Engineer: The target is a putative transcriptional regulator from Thermotogota, possibly one domain of it: MRNMRGSRMGMGRPWIELYLLLLIAEKPAHGYELSTRLEEFEVPIFSVGQMGNLYRVLSNIEEMGLITSEWDTEEAGPARKIYRITTPGLEYLKNAEMRIRRFRDNIDGFLKRIEQLKKV

The starting minibinder is: MPSPERRAELYEEYRREKERIFDEFEEEEFRRGDSMTPEEETELYEKLARKLLRAYRRWLRAL

Co-folded model of the target and the binder:
Amino acid sequence: MRNMRGSRMGMGRPWIELYLLLLIAEKPAHGYELSTRLEEFEVPIFSVGQMGNLYRVLSNIEEMGLITSEWDTEEAGPARKIYRITTPGLEYLKNAEMRIRRFRDNIDGFLKRIEQLKKV
Amino acid sequence: MPSPERRAELYEEYRREKERIFDEFEEEEFRRGDSMTPEEETELYEKLARKLLRAYRRWLRAL
């Protein structure tokens, strides 16, 4: 896995990126807040070592131009980043919505066929 | 002041430094395992943030 480019391979990573983009689009957030809110989605793919993975994913989507960040180093307290969505990030979410709706329809179709197996 | 080519080199150096910092953090997280207290997790995150901020500031100064 580490040696693969992952350019066109469907992985759990795209889902984590989408969840993060959604949460940041709803309001600017620090990474700590995002980790807590991600647990609400019960995403199983990247459950281990979540803090390190989270910040690396955030760095990657920033490199893609989908979010921006500012260092919050004012006053007392630790250095931390606040993340904000960009226009390309909003467009990415809009395009993902269409793909997600198709995926949902495919899953619904699959479940209906399984349900047919239960009928006498 | 730096050329476009030099700015790209500096950014790539910064990017690689971030990768090393993330790798180091993840190794430490693995070494500590799932027995960390919330306080220990906070300390580890704060260490990560300080290293990332230092890398960011180093890059800015080189521009």

Analyst: All structures and binding outcomes here are computed, not measured.

Engineer: The first mutant changes the binder's Glu29 to Gln in helix 1 and Leu53 to Tyr in helix 2. The originals touch the target's Gly49 and Trp71, respectively. Would dropping it mean missing a better binder?

Analyst: No, drop it; predicted binding declines sharply. No reliable pose emerges, and either replacement could be responsible.

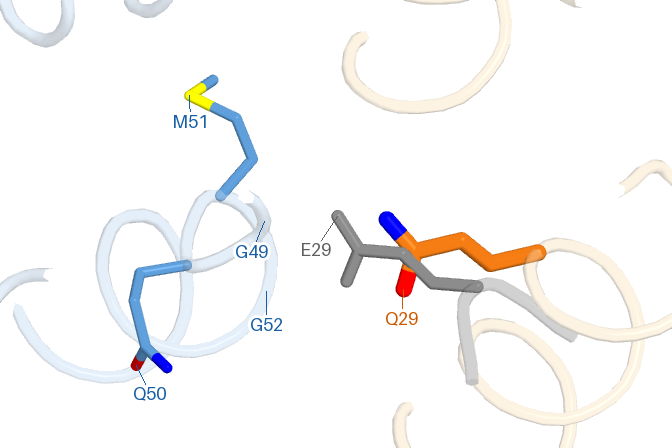
Glu29 to Gln near the target's Gly49 to Gly52, with the old side chain gray, the new one orange and target residues blue. Here and below, any dashes link polar atoms that lie close in one sampled model; the text counts only contacts that most of the models share.

Engineer: Characterise the effect of Leu48 to Lys with Tyr56 to Trp. These helix 2 residues rest against the target's Tyr55 and Trp71, respectively.

Analyst: Strongly unfavourable: modelled binding suffers, and the binder's placement becomes uncertain. Burying lysine's charge may be costly, but the replacements aren't separated.

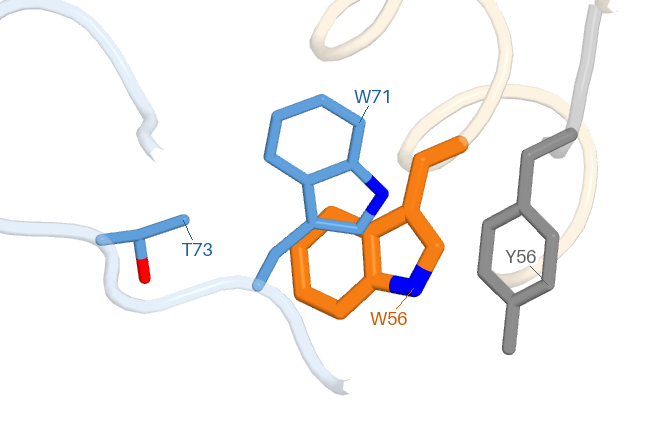
Tyr56 to Trp beside the target's Trp71 and Thr73.

Engineer: Is Phe22 to Asn with Leu53 to Gly a downgrade? Phe22, in helix 1, lies against the target's Tyr55, Arg56 and Ser59, and Leu53 against its Trp71.

Analyst: Yes, a large predicted downgrade, with no dependable pose. Both remove hydrophobic surface, and glycine can destabilise a helix, so both may contribute.

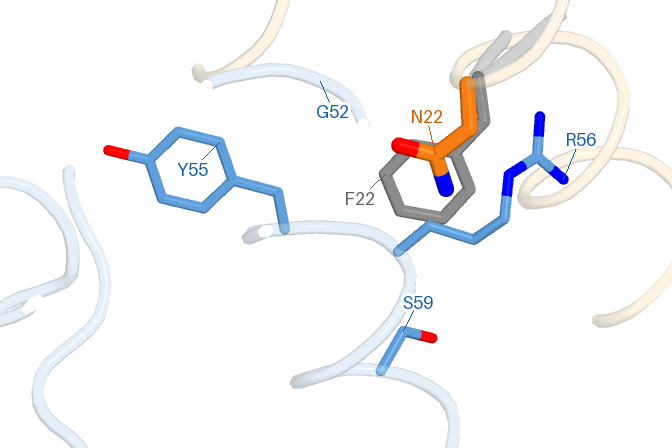
Phe22 to Asn, laid onto the earlier pose, by the target's Tyr55, Arg56 and Ser59.

Engineer: I'm tempted to drop Leu53 to Met, at that same Trp71 contact. Would I miss anything?

Analyst: No, expected binding declines, and the complex is uncertain. Methionine is hydrophobic too, so leucine's branched shape probably matters.

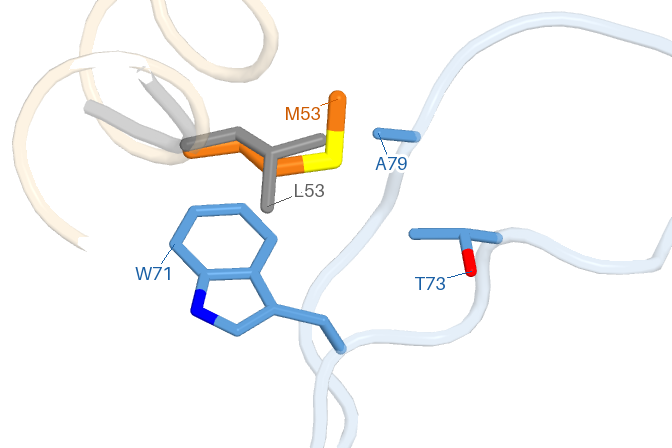
Leu53 to Met near the target's Trp71, Thr73 and Ala79.

Engineer: Characterise Glu46 to Ile with Ala49 to Arg, in helix 2. Glu46 contacts the target's Pro78, while Ala49 only grazes its Trp71 and Ala79.

Analyst: Unfavourable: predicted binding suffers. There is no trustworthy pose to inspect, though arginine may crowd the site, or the glutamate may be missed.

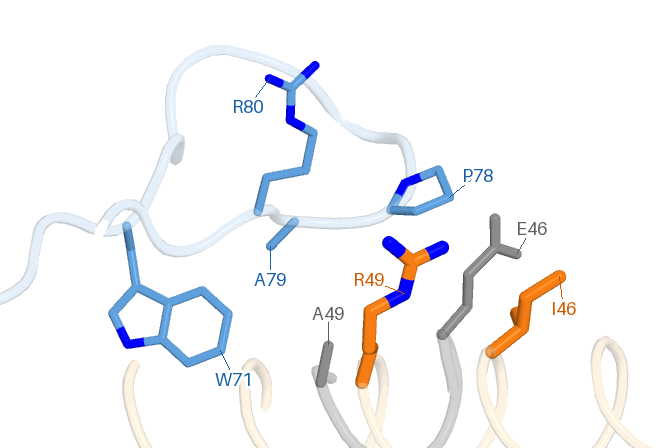
Glu46 to Ile and Ala49 to Arg by the target's Trp71, Pro78, Ala79 and Arg80.

Engineer: Should Leu48 to Ile, where leucine meets the target's Tyr55, count as a downgrade?

Analyst: No, essentially a lateral move in the predictions. Isoleucine keeps that contact, suggesting a similar hydrophobe suffices, although the binder's Lys18 loses its salt bridge to the target's Glu63. Leucine stays.

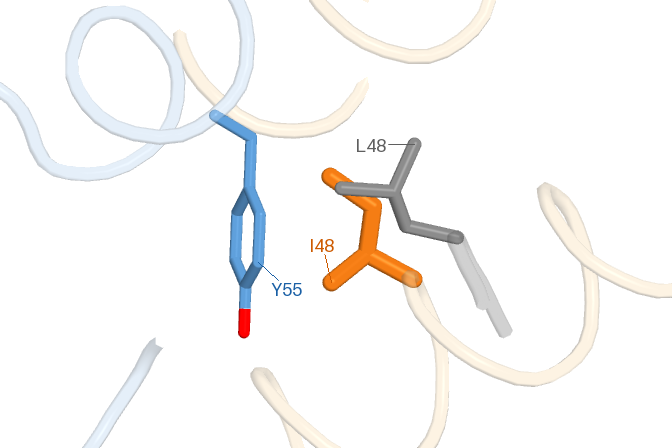
Leu48 to Ile beside the target's Tyr55.

Engineer: Tyr56 to Glu replaces a ring lying against the target's Trp71. Would dropping it cost me a better binder?

Analyst: No, it is predicted to bind about the same. Glutamate hydrogen-bonds to Trp71, perhaps offsetting the lost packing. The starting sequence remains the best design so far.

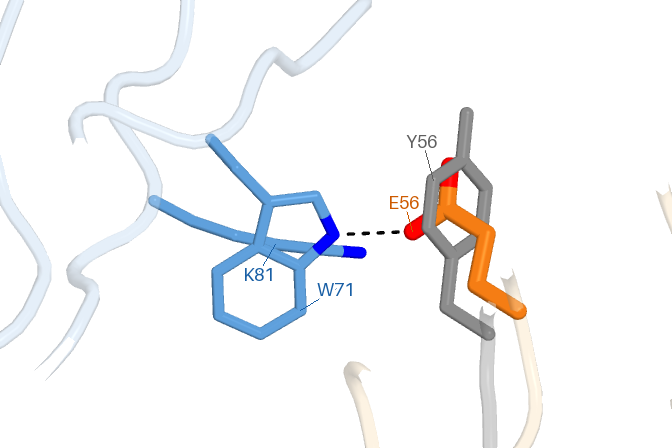
Tyr56 to Glu with the target's Trp71 and Lys81.

Engineer: What is the effect of Phe22 to Pro, where the ring covers the target's Tyr55, Arg56 and Ser59?

Analyst: Unfavourable: computed binding suffers, and no convincing pose remains. Proline removes the ring and probably distorts helix 1.

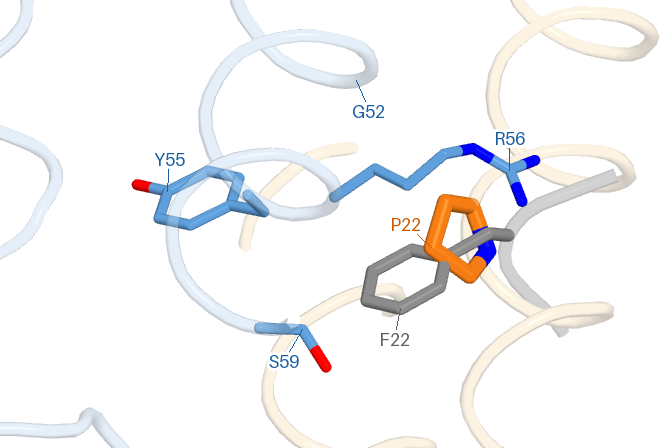
Phe22 to Pro, laid onto the earlier pose, near the target's Tyr55, Arg56 and Ser59.

Engineer: In helix 1, Glu26 forms a salt bridge with the target's Arg56. Is Glu26 to Tyr a downgrade?

Analyst: Yes, a severe one in the predictions. The binder cannot be placed reliably; the bulky ring may not fit beside the target's loop around Gln50.

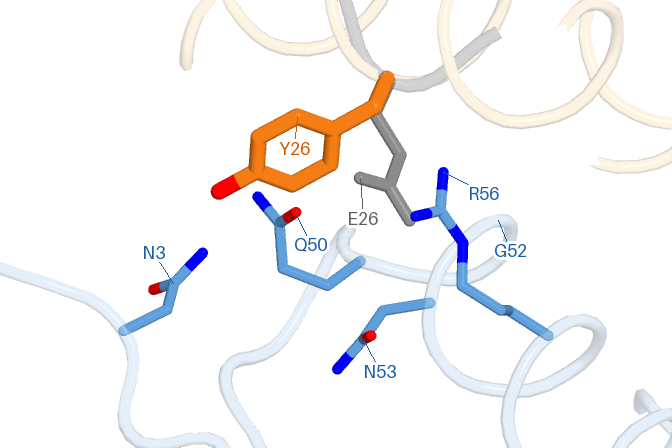
Glu26 to Tyr among the target's Gln50, Gly52, Asn53 and Arg56.

Engineer: I'm tempted to drop Glu29 to Gln alone, at the contact with the target's Gly49. Would I miss an improvement?

Analyst: No, modelled binding is about the same, so glutamate stays. Glutamine only brushes the target's Gly52. That tolerance points to Leu53 to Tyr as the likelier problem in the first mutant.

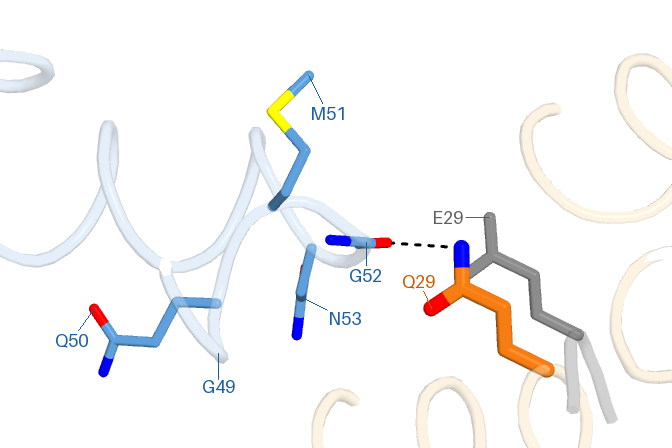
Glu29 to Gln alongside the target's Gly49 to Asn53.

Engineer: Characterise Thr42 to Leu with Tyr45 to His, in helix 2. Thr42 has no consistent contact, and Tyr45 leans on the target's Tyr55.

Analyst: Strongly favourable: predicted binding improves, making this the best design so far. Both new residues pack against the target's Tyr32, and His45 also touches and hydrogen-bonds to its Tyr55. The binder's Phe25 reaches Tyr55 too, and its Glu41 reaches Tyr32. Engaging both tyrosines probably outweighs losing the Lys18 salt bridge and bringing Glu41 near the target's like-charged Glu39. Neither replacement can be credited alone, and both carry forward.

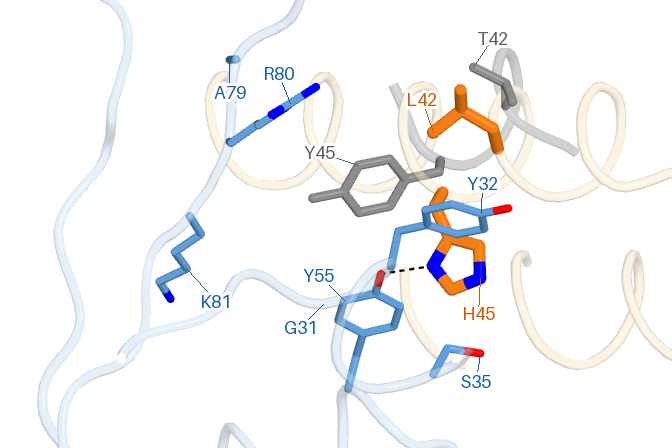
Thr42 to Leu and Tyr45 to His by the target's Tyr32, Ser35 and Tyr55.

Engineer: Is Glu26 to Asn, at the salt bridge with the target's Arg56, a downgrade from that design?

Analyst: No, a predicted upgrade, and it carries forward. Asn26 nestles against the target's Gly49, Gln50 and Gly52, hydrogen-bonding to its Asn53 and the backbone of Met51 and Gly52. The binder's Phe25 shifts from Tyr55 to Met51 and Gly52. A short amide seems to suit the backbone exposed where the target's loop becomes a helix, while the binder's Glu19 and Asp23 remain available for Arg56.

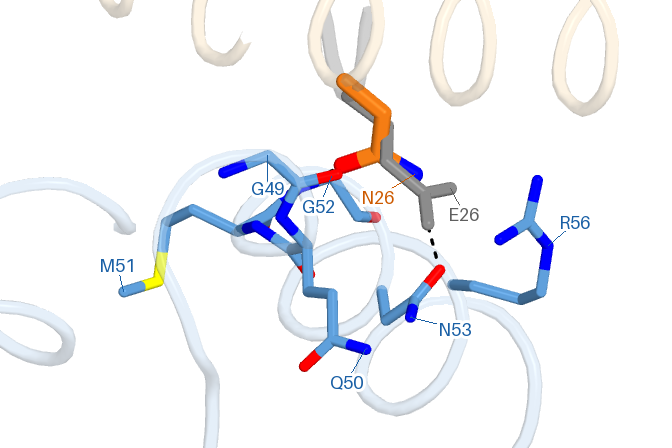
Glu26 to Asn with the target's Gly49 to Asn53 and Arg56.

Engineer: Ala49 to Leu enlarges a residue that hardly reaches the target's Trp71 and Ala79. Would dropping it mean missing a better binder?

Analyst: No, drop it; expected binding declines. Leucine contacts the target's Tyr55 and Trp71, but the binder's Phe25 leaves Met51, and its Glu29 loses a hydrogen bond to the Gly49 backbone. Added bulk may ease helix 1 away from the target.

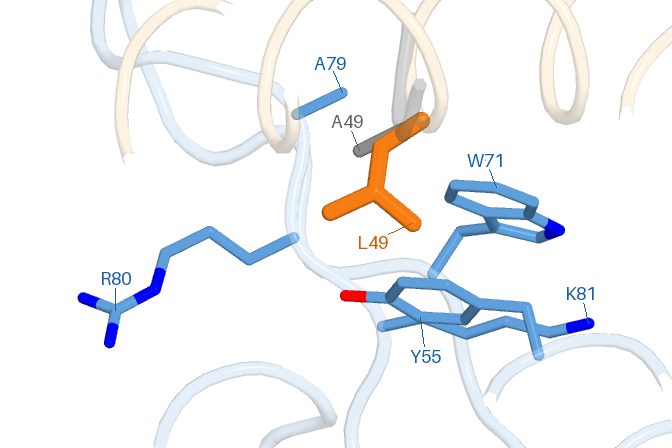
Ala49 to Leu near the target's Tyr55, Trp71 and Ala79.

Engineer: Characterise Phe25 to Ala with His45 to Phe. Phe25 covers the target's Met51 and Gly52; His45 touches its Tyr32 and hydrogen-bonds to its Tyr55.

Analyst: Unfavourable: modelled binding suffers. Phe45 spreads across the target's Gly31, Tyr32, Ser35, Met51, Leu54 and Tyr55, while Ala25 merely skims Gly52. Losing the Phe25 ring, histidine's hydrogen bond or Glu29's bond to the target's Gly49 may outweigh the broader packing.

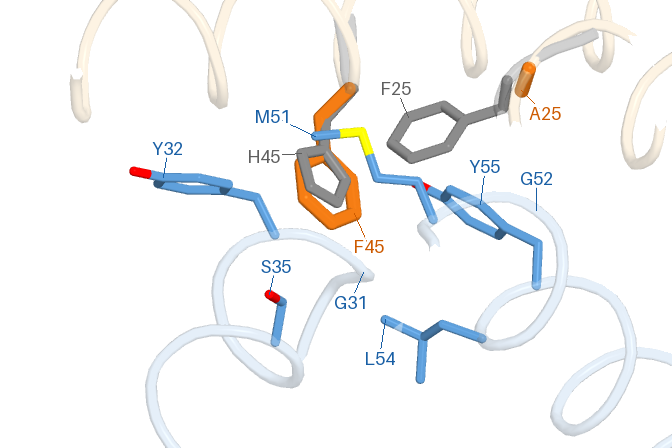
Phe25 to Ala and His45 to Phe among the target's Tyr32, Met51, Gly52 and Tyr55.

Engineer: Is Lys18 to His with Glu29 to Phe a downgrade? Lys18 hydrogen-bonds to the target's Ser59. Glu29 now touches the target's Val48 and bonds to the backbone of its Gly49, Gln50 and Met51.

Analyst: Yes, a large predicted downgrade, without a credible pose. Phenylalanine cannot make those backbone bonds, which is a plausible cause, though His18 may contribute.

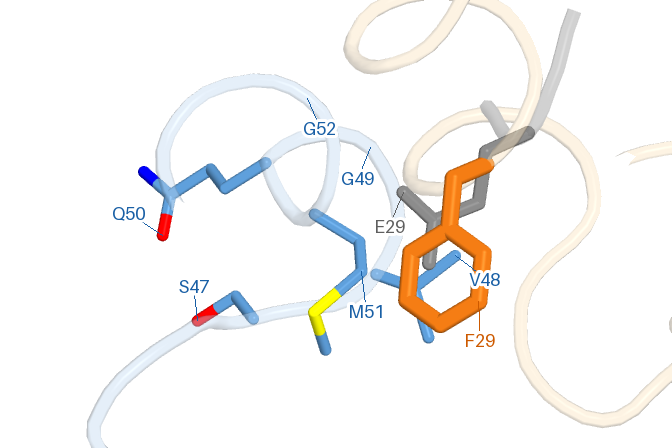
Glu29 to Phe, laid onto the earlier pose, beside the target's Ser47 to Gly52.

Engineer: I'm tempted to drop Phe22 to Tyr. The present ring sits against the target's Gly52, Tyr55, Arg56 and Ser59. Would I lose a better binder?

Analyst: No, computed binding declines steeply. The pose shifts, and Tyr22 keeps only Tyr55 and Arg56. The site apparently cannot accommodate even an added hydroxyl.

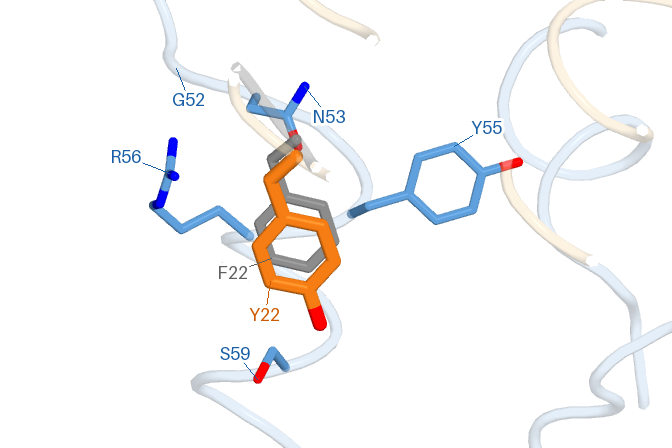
Phe22 to Tyr by the target's Gly52, Tyr55, Arg56 and Ser59.

Engineer: Characterise Tyr56 to Glu on the best design so far, where tyrosine still rests on the target's Trp71.

Analyst: Favourable: predicted binding improves, and the replacement is kept. Glu56 again hydrogen-bonds to Trp71, but now also forms a salt bridge with the target's Lys81. The binder's Glu46 pairs with the target's Arg80, and Phe25 regains the target's Tyr55. Since this replacement is neutral in the starting design, the intervening changes probably position helix 2 to reach those charges.

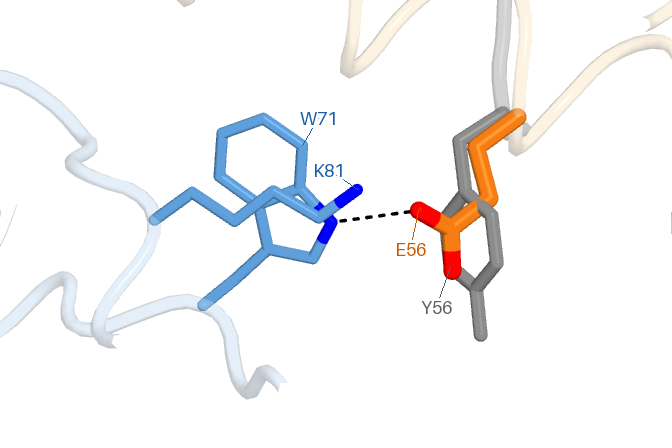
Tyr56 to Glu beside the target's Trp71 and Lys81.

Engineer: Which design is best overall?

Analyst: The one combining Glu26 to Asn, Thr42 to Leu, Tyr45 to His and Tyr56 to Glu. It has a confidently modelled interface and is predicted to bind far better than the start: MPSPERRAELYEEYRREKERIFDEFNEEEFRRGDSMTPEEELELHEKLARKLLRAERRWLRAL

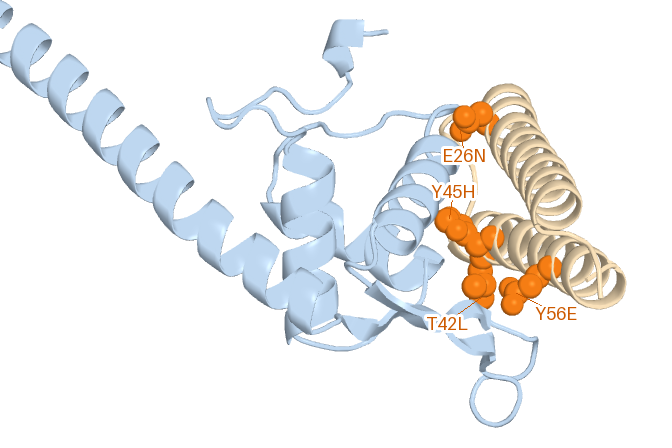
The whole final complex, with the target pale blue, the binder pale orange and side chains that differ from the start as orange spheres.

Engineer: What does this target want from a binder?

Analyst: On helix 1, the predictions favour phenylalanine at 22, and probably 25, against the target's helix from Met51 to Ser59. They favour a short amide at 26 and a polar residue at 29, where glutamate bonds to the target's backbone. The binder's Glu19 and Asp23 pair with the target's Arg56, and Tyr11 and Arg15 meet its Glu63, though those positions are untested.

On helix 2, they favour Leu42 and His45 together at the target's Tyr32 and Tyr55, a branched hydrophobe at 48, and leucine at 53 against its Trp71. Glutamates at 46 and 56 complement the target's Arg80 and Lys81, with the gain at 56 depending on the surrounding design.

They disfavour replacing Phe22 or Leu53, enlarging Ala49, and placing an aromatic ring at 26. Lysine at 48 and phenylalanine at 29 or 45 are also suspect, but appear only alongside other replacements.